Changes to a minibinder against a Pirellulaceae HipA-domain protein

The target is a HipA N-terminal subdomain 1 domain-containing protein from Pirellulaceae.

Target sequence: MLDKVLRYLRGVSSGRGTEGIDRSNDAEFVLVLGRLPMLILSRNPQGWTMRYTEAFKKQSRIAPLVPFPDVNKIYRSPELWPFFSVRIPSIARPEVQRTVREEHLDYDDVAAMLRRFGRKSIADPFELRPTAHSNELIGAS

Starting binder sequence: MSKAERLRRRLRLVVEEHGPSPDLVVETAASFFSIYGGDPDDLIEVMAEVLEDPEDAEEARRKFEELYADYRRVRR

Here is the predicted structure of the unmutated complex.
Amino acid sequence: MLDKVLRYLRGVSSGRGTEGIDRSNDAEFVLVLGRLPMLILSRNPQGWTMRYTEAFKKQSRIAPLVPFPDVNKIYRSPELWPFFSVRIPSIARPEVQRTVREEHLDYDDVAAMLRRFGRKSIADPFELRPTAHSNELIGAS
Amino acid sequence: MSKAERLRRRLRLVVEEHGPSPDLVVETAASFFSIYGGDPDDLIEVMAEVLEDPEDAEEARRKFEELYADYRRVRR
Repeated sequence: MLDKVLRYLRGVSSGRGTEGIDRSNDAEFVLVLGRLPMLILSRNPQGWTMRYTEAFKKQSRIAPLVPFPDVNKIYRSPELWPFFSVRIPSIARPEVQRTVREEHLDYDDVAAMLRRFGRKSIADPFELRPTAHSNELIGAS
Repeated sequence: MSKAERLRRRLRLVVEEHGPSPDLVVETAASFFSIYGGDPDDLIEVMAEVLEDPEDAEEARRKFEELYADYRRVRR
């Protein structure tokens, strides 16, 4: 009986030839200024996508960010824009090295670094918050 | 405190954390301008000051001027 279970488990764990199918290594963040959600930043298989929220589009007190002047455009990049990457602290800092080691983080996983360290930044007053994994929060496609 | 002085303090922190990266300095100044405004020429001068290396400063000026020109074009 136990032998049958072990054989079954080996068969189930053998993996599939469709490992190229994206398992949704996706990540999503909302950039906020106070109570205003400004934009949604998303990680996808091709890199990064950014778009302004509907709430941001409906207000006129805050102009679009200079690097992203078109509020109706979906911005795409294979690499995280410097506007966001400045939020990831230097690996040269001993406390960063310690956190990465203790929490088993991958410093090359930019989305994970952004999630762990990127909430606040020395460069700007924005807060970058990870969101739920629901796509409904970013306005369904 | 003037906008230029506020940006200078932020840029010094960015340079301390990441080194004198023209890209990061430009993006920080662009973000600052988006939120607080200011005289673009003053902000460009502050970027040049914190970078120190004339080649880095010139790169940052060029990149910021390109961003700002594109920003104005799209906005108008």

Every structure and outcome here is predicted by computation, and none has been measured.

1. The first candidate has glutamine in place of the binder's Tyr71, on helix 4, and ranks far worse than the starting design, our initial baseline. The tyrosine lies against Leu65, Val66 and Pro69 in a target loop and hydrogen-bonds to the backbone of Pro64. With glutamine, the binder cannot be placed reliably, so there are no new contacts to read. A flexible, polar amide is probably a poor substitute for a broad ring on this nonpolar surface.

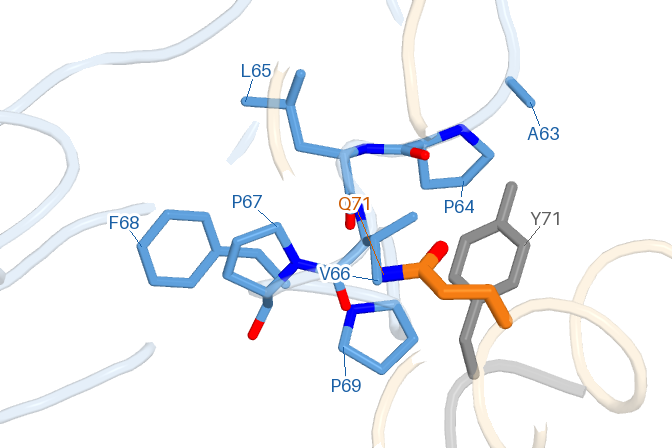
Glutamine in place of Tyr71, overlaid on the earlier pose beside target residues Ala63 to Pro69, with the old side chain gray, the new one orange and the target's residues blue. In every panel, a dashed line is a polar contact in that particular model; the text goes by what most predictions agree on, which may be fewer bonds.

2. Proline in place of Asp23, on binder helix 2, together with phenylalanine in place of Tyr71, is predicted to be neutral, and the baseline stays. Position 23 only grazes target Pro82 with either side chain. Phenylalanine gives up the hydrogen bond but still covers the target's Pro64, Leu65, Val66 and Pro69. Unless the two changes offset each other, the ring matters more than its hydroxyl.

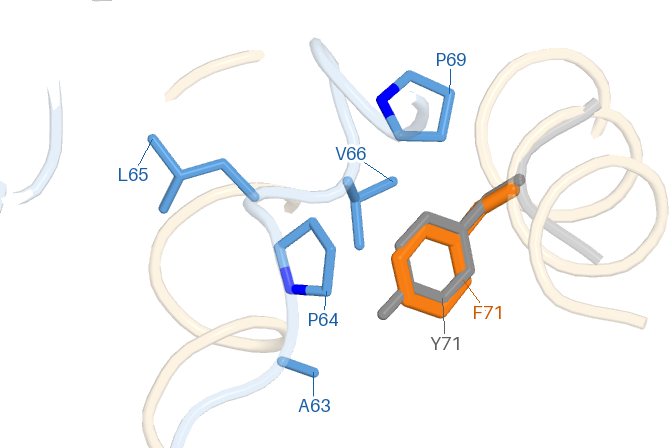
Phenylalanine in place of Tyr71, with target Pro64, Leu65, Val66 and Pro69.

3. With serine in place of the binder's Tyr71, the design ranks worse. Serine offers a hydroxyl but little surface to lay across the target loop from Pro64 to Pro69, and the predicted docking becomes uncertain. This again points to the ring as the useful part.

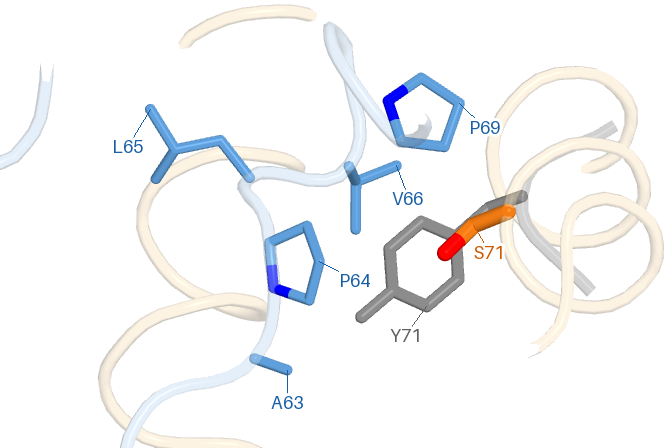
Serine in place of Tyr71, beside target Pro64, Leu65, Val66 and Pro69.

4. Proline in place of Glu27, on binder helix 2, ranks about level with the baseline and is not kept. Glutamate rests against target Pro67, Pro82 and Phe83, whereas proline meets Pro82 and Val86. Elsewhere, binder Arg75 gains target Pro69, but helix 1 loses ground: Leu13 leaves target Ile122, Val14 leaves target Val86, and Glu17 drops its hydrogen bond to the target's Ser90 backbone while nearing the like charge of target Glu95. The carboxylate at 27 appears dispensable.

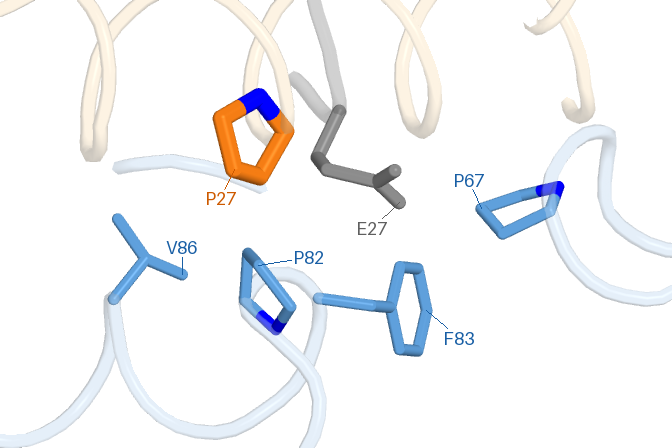
Proline in place of Glu27, with target Pro67, Pro82, Phe83 and Val86.

5. Phenylalanine in place of Arg75, on binder helix 4, is predicted to be strongly deleterious. The arginine leans on target Pro64, and the candidate yields no trustworthy complex to compare. An aromatic ring often suits a proline, so that contact does not explain the loss. Perhaps this position near the chain's end needs a charged or flexible side chain.

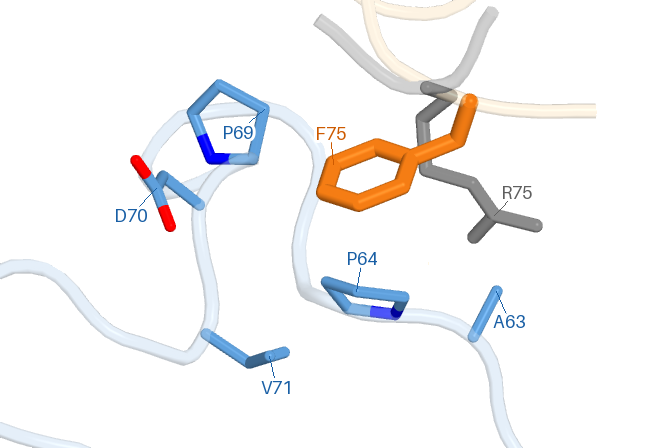
Phenylalanine in place of Arg75, overlaid on the earlier pose near target Pro64, Pro69 and Asp70.

6. This candidate combines glutamate in place of Val14, on binder helix 1, with histidine in place of Ala30, on helix 2, and ranks far worse. In the baseline, the valine touches target Val86 and Ala123, and the alanine touches target Val66 and Pro67. The changed binder finds no convincing position. Both changes bring polar groups to nonpolar patches, which may be the trouble, but their effects cannot be separated.

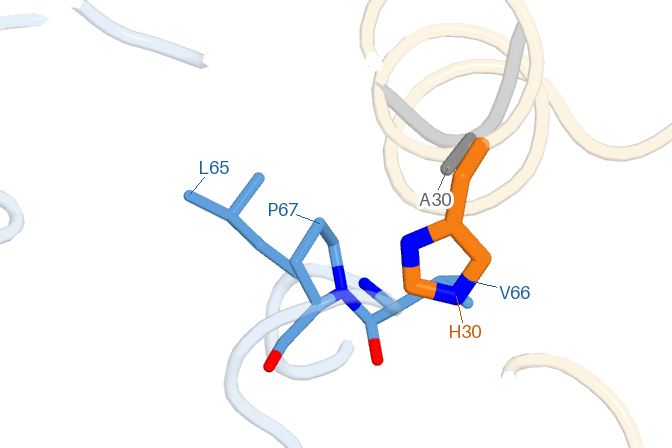
Histidine in place of Ala30, overlaid on the earlier pose beside target Leu65, Val66 and Pro67.

7. Serine in place of Leu67 and glutamine in place of Arg75, both on binder helix 4, together rank worse. The leucine only brushes target Val66 and Pro67, while the arginine contacts target Pro64. The new complex is too uncertain to interpret. Losing the leucine's nonpolar bulk, the arginine's reach and charge, or both could be responsible.

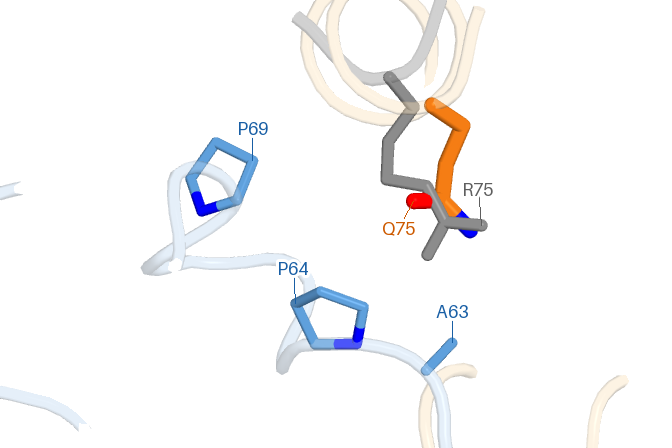
Glutamine in place of Arg75, with target Ala63, Pro64 and Pro69.

8. Glycine in place of Val74, on binder helix 4, is predicted to be deleterious. Valine sits against target Pro69 and Asp70, and without it no dependable binding arrangement emerges. Glycine removes the contacting side chain and also tends to loosen a helix, so either effect could account for the result.

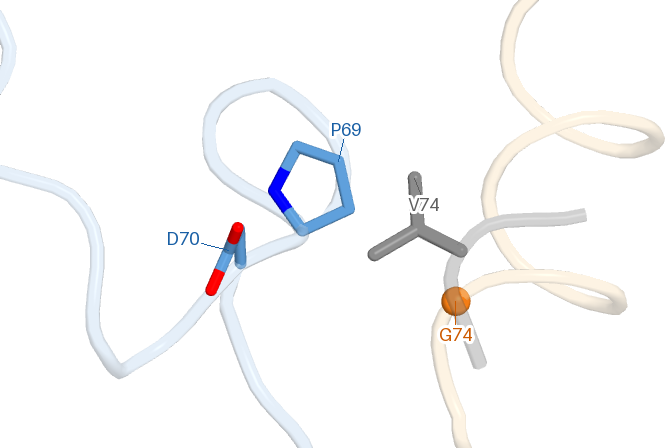
Glycine in place of Val74, next to target Pro69 and Asp70.

9. The candidate with aspartate in place of the binder's Leu67 ranks worse. Its placement is unresolved, and the leucine's faint contact with target Val66 and Pro67 hardly explains why. Both candidates with a small polar residue here fall behind, so the leucine may help hold helix 4 against the rest of the binder.

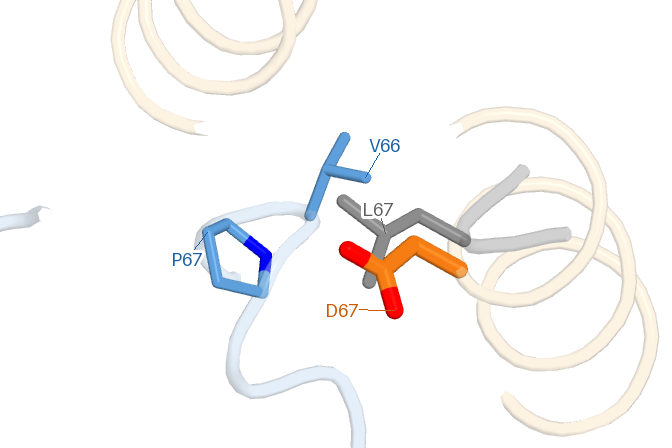
Aspartate in place of Leu67, near target Val66 and Pro67.

10. Asparagine in place of the binder's Asp70, on helix 4, ranks better and becomes the baseline. Either side chain just skims target Pro69, and the only other difference is that binder Glu27 loses contact with target Pro67. The contacts do not explain the gain. One possibility is that removing a negative charge helps near a target loop that carries its own aspartate.

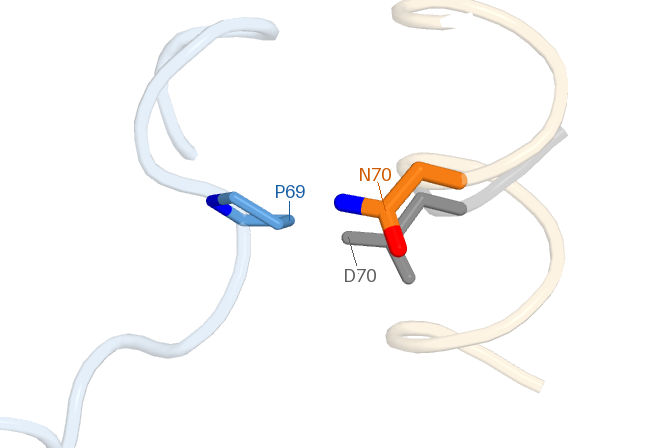
Asparagine in place of the binder's Asp70, beside target Pro69.

11. Glutamine in place of Tyr71, now in the binder carrying Asn70, ranks far worse than that baseline. The tyrosine still contacts target Leu65, Val66 and Pro69 and bonds to the Pro64 backbone, and glutamine again leaves the docking in doubt. Whatever Asn70 contributes, it does not seem to make up for the ring.

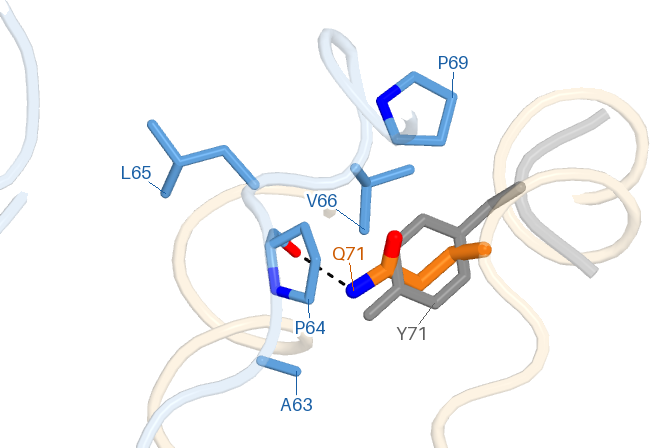
Glutamine in place of Tyr71, with target Ala63 to Val66 and Pro69.

12. Methionine in place of the binder's Tyr71 is predicted to be strongly deleterious. No reliable interface replaces the tyrosine's contacts along the target loop. Methionine is sizeable and nonpolar, so hydrophobicity alone appears insufficient. Of the replacements at this position, only phenylalanine holds level, which suggests that the surface between target Pro64 and Pro69 favors a flat, rigid aromatic.

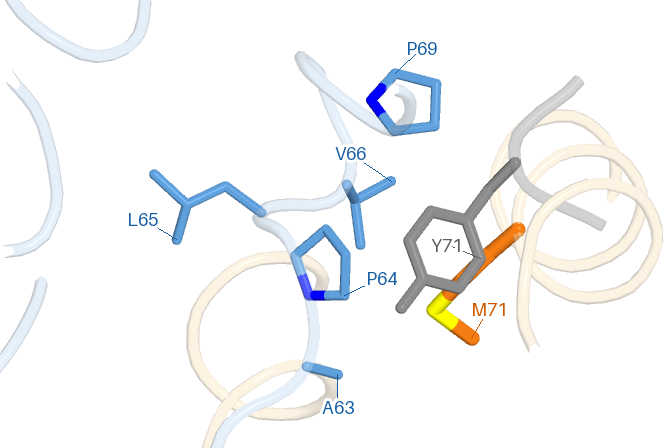
Methionine in place of Tyr71, beside target Pro64, Leu65, Val66 and Pro69.

13. With leucine in place of Ala30 and tryptophan in place of Ser31, both on binder helix 2, the design ranks far better, and both changes join the baseline. Serine touches only target Phe83. Tryptophan spreads across Ala123, Asp124, Pro125 and Phe126 in another target loop and hydrogen-bonds to the Ala123 backbone. Leucine keeps the alanine's contact with target Val66 but loses Pro67. Meanwhile, binder Val14 trades target Val86 for Ala123, binder Glu27 picks up Val86, and binder Glu17 loses target Pro89 and the bond to Ser90. The broad indole surface is a plausible source of the gain, but the result belongs to the pair.

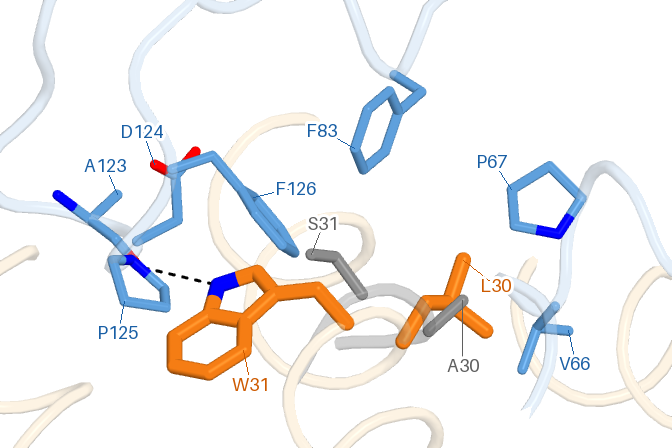
Leucine in place of Ala30 and tryptophan in place of Ser31, with target Val66, Pro67, Phe83 and Ala123 to Phe126.

14. Alanine in place of the binder's Glu27 is predicted to be beneficial and is carried forward. Glutamate contacts target Pro82, Phe83 and Val86, and alanine retains the first two. Binder Val14 returns from target Ala123 to Val86, and binder Glu17 regains target Pro89. Binder Arg10 moves its hydrogen bond from the backbone of target Ile122 to that of Ala123, while binder Trp31 loses its own bond there. A small, helix-friendly residue probably suits this nonpolar patch better than a carboxylate. Proline also removes the charge yet is neutral in the starting design, perhaps because it strains the helix or has different neighbors there.

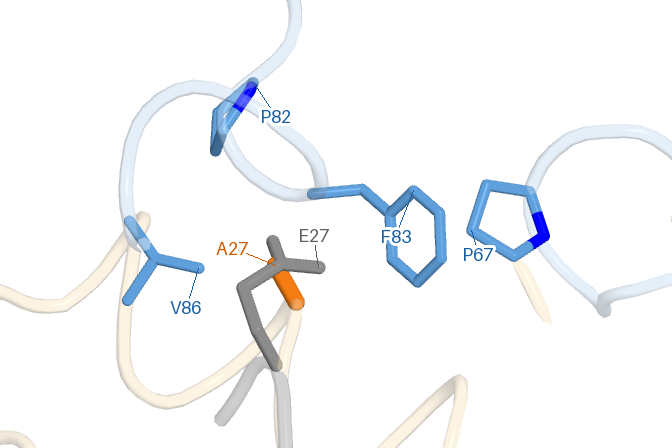
Alanine in place of Glu27, with target Pro67, Pro82, Phe83 and Val86.

15. Arginine in place of Leu13, on binder helix 1, ranks worse and is dropped. Leucine nestles against target Ile122, which arginine scarcely reaches. Binder Val14 shifts from target Val86 to Ala123, binder Glu17 shifts from target Pro89 to Ile122, and the hydrogen bond to the Ala123 backbone passes from binder Arg10 to Trp31. The likely cost is the loss of a well-matched pair of aliphatic side chains, though the rearrangement may contribute.

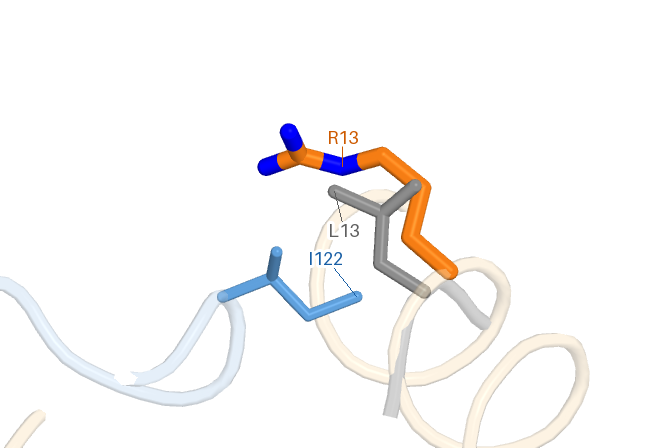
Arginine in place of Leu13 beside target Ile122, with the earlier binder overlaid on the new pose.

16. Histidine in place of the binder's Trp31 ranks far worse, leaving the baseline unchanged. Tryptophan spans target Phe83 and the stretch from Ala123 to Phe126, while histidine reaches only Phe83 and Asp124. Binder Ile35 gains a contact with target Pro125, which evidently does not compensate. Since binder Leu30 is present in both designs, this comparison supports a role for the tryptophan itself, probably because a smaller, more polar ring cannot cover the same surface.

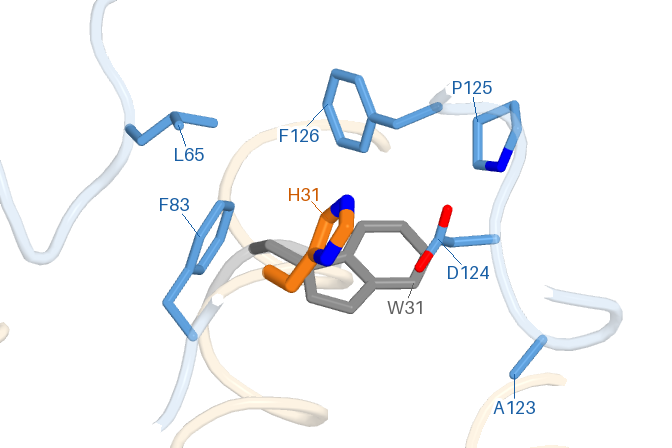
Histidine in place of Trp31, with target Leu65, Phe83 and Ala123 to Phe126.

The best design is candidate 14, which ranks far better than the start and has a confidently predicted interface. It carries alanine in place of Glu27, leucine in place of Ala30, tryptophan in place of Ser31 and asparagine in place of Asp70.

Final binder sequence: MSKAERLRRRLRLVVEEHGPSPDLVVATALWFFSIYGGDPDDLIEVMAEVLEDPEDAEEARRKFEELYANYRRVRR

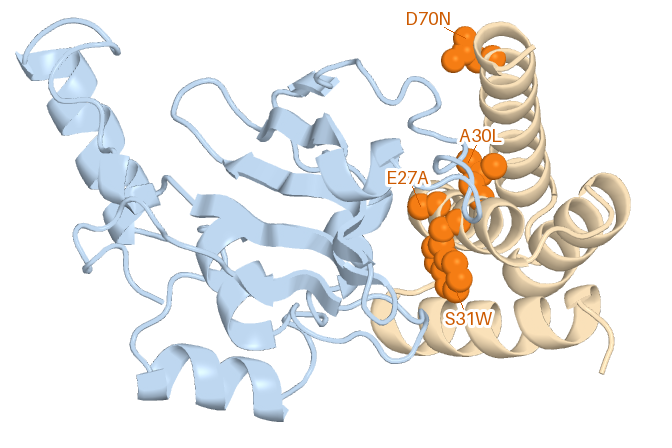
The whole final complex, with the target pale blue, the binder pale orange and the side chains that differ from the start as orange spheres.

The predictions favor a largely nonpolar interface built around two aromatic binder residues. Tryptophan at 31 bridges target Phe83 and the loop from Ala123 to Phe126. Tyrosine at 71 covers target Leu65, Val66 and Pro69, and phenylalanine appears to serve about as well. On helix 2, alanine is favored at 27 against target Pro82 and Phe83, and leucine fits at 30 against target Val66 and Pro67, though its separate value is untested. On helix 4, the preference is for neutral asparagine at 70, with Leu67, Val74 and Arg75 retained.

On binder helix 1, aliphatic Leu13 and Val14 meet target Ile122 and Val86, respectively. The model also has hydrogen bonds from binder Arg10, Glu17, His18 and Ser34 to the target backbone, and a salt bridge from Glu17 to target Arg93, although no candidate tests these directly. The predictions argue against a nonaromatic residue at binder position 71, histidine at 31, arginine at 13, aspartate at 67, glycine at 74, phenylalanine at 75, and the combination of glutamate at 14 with histidine at 30.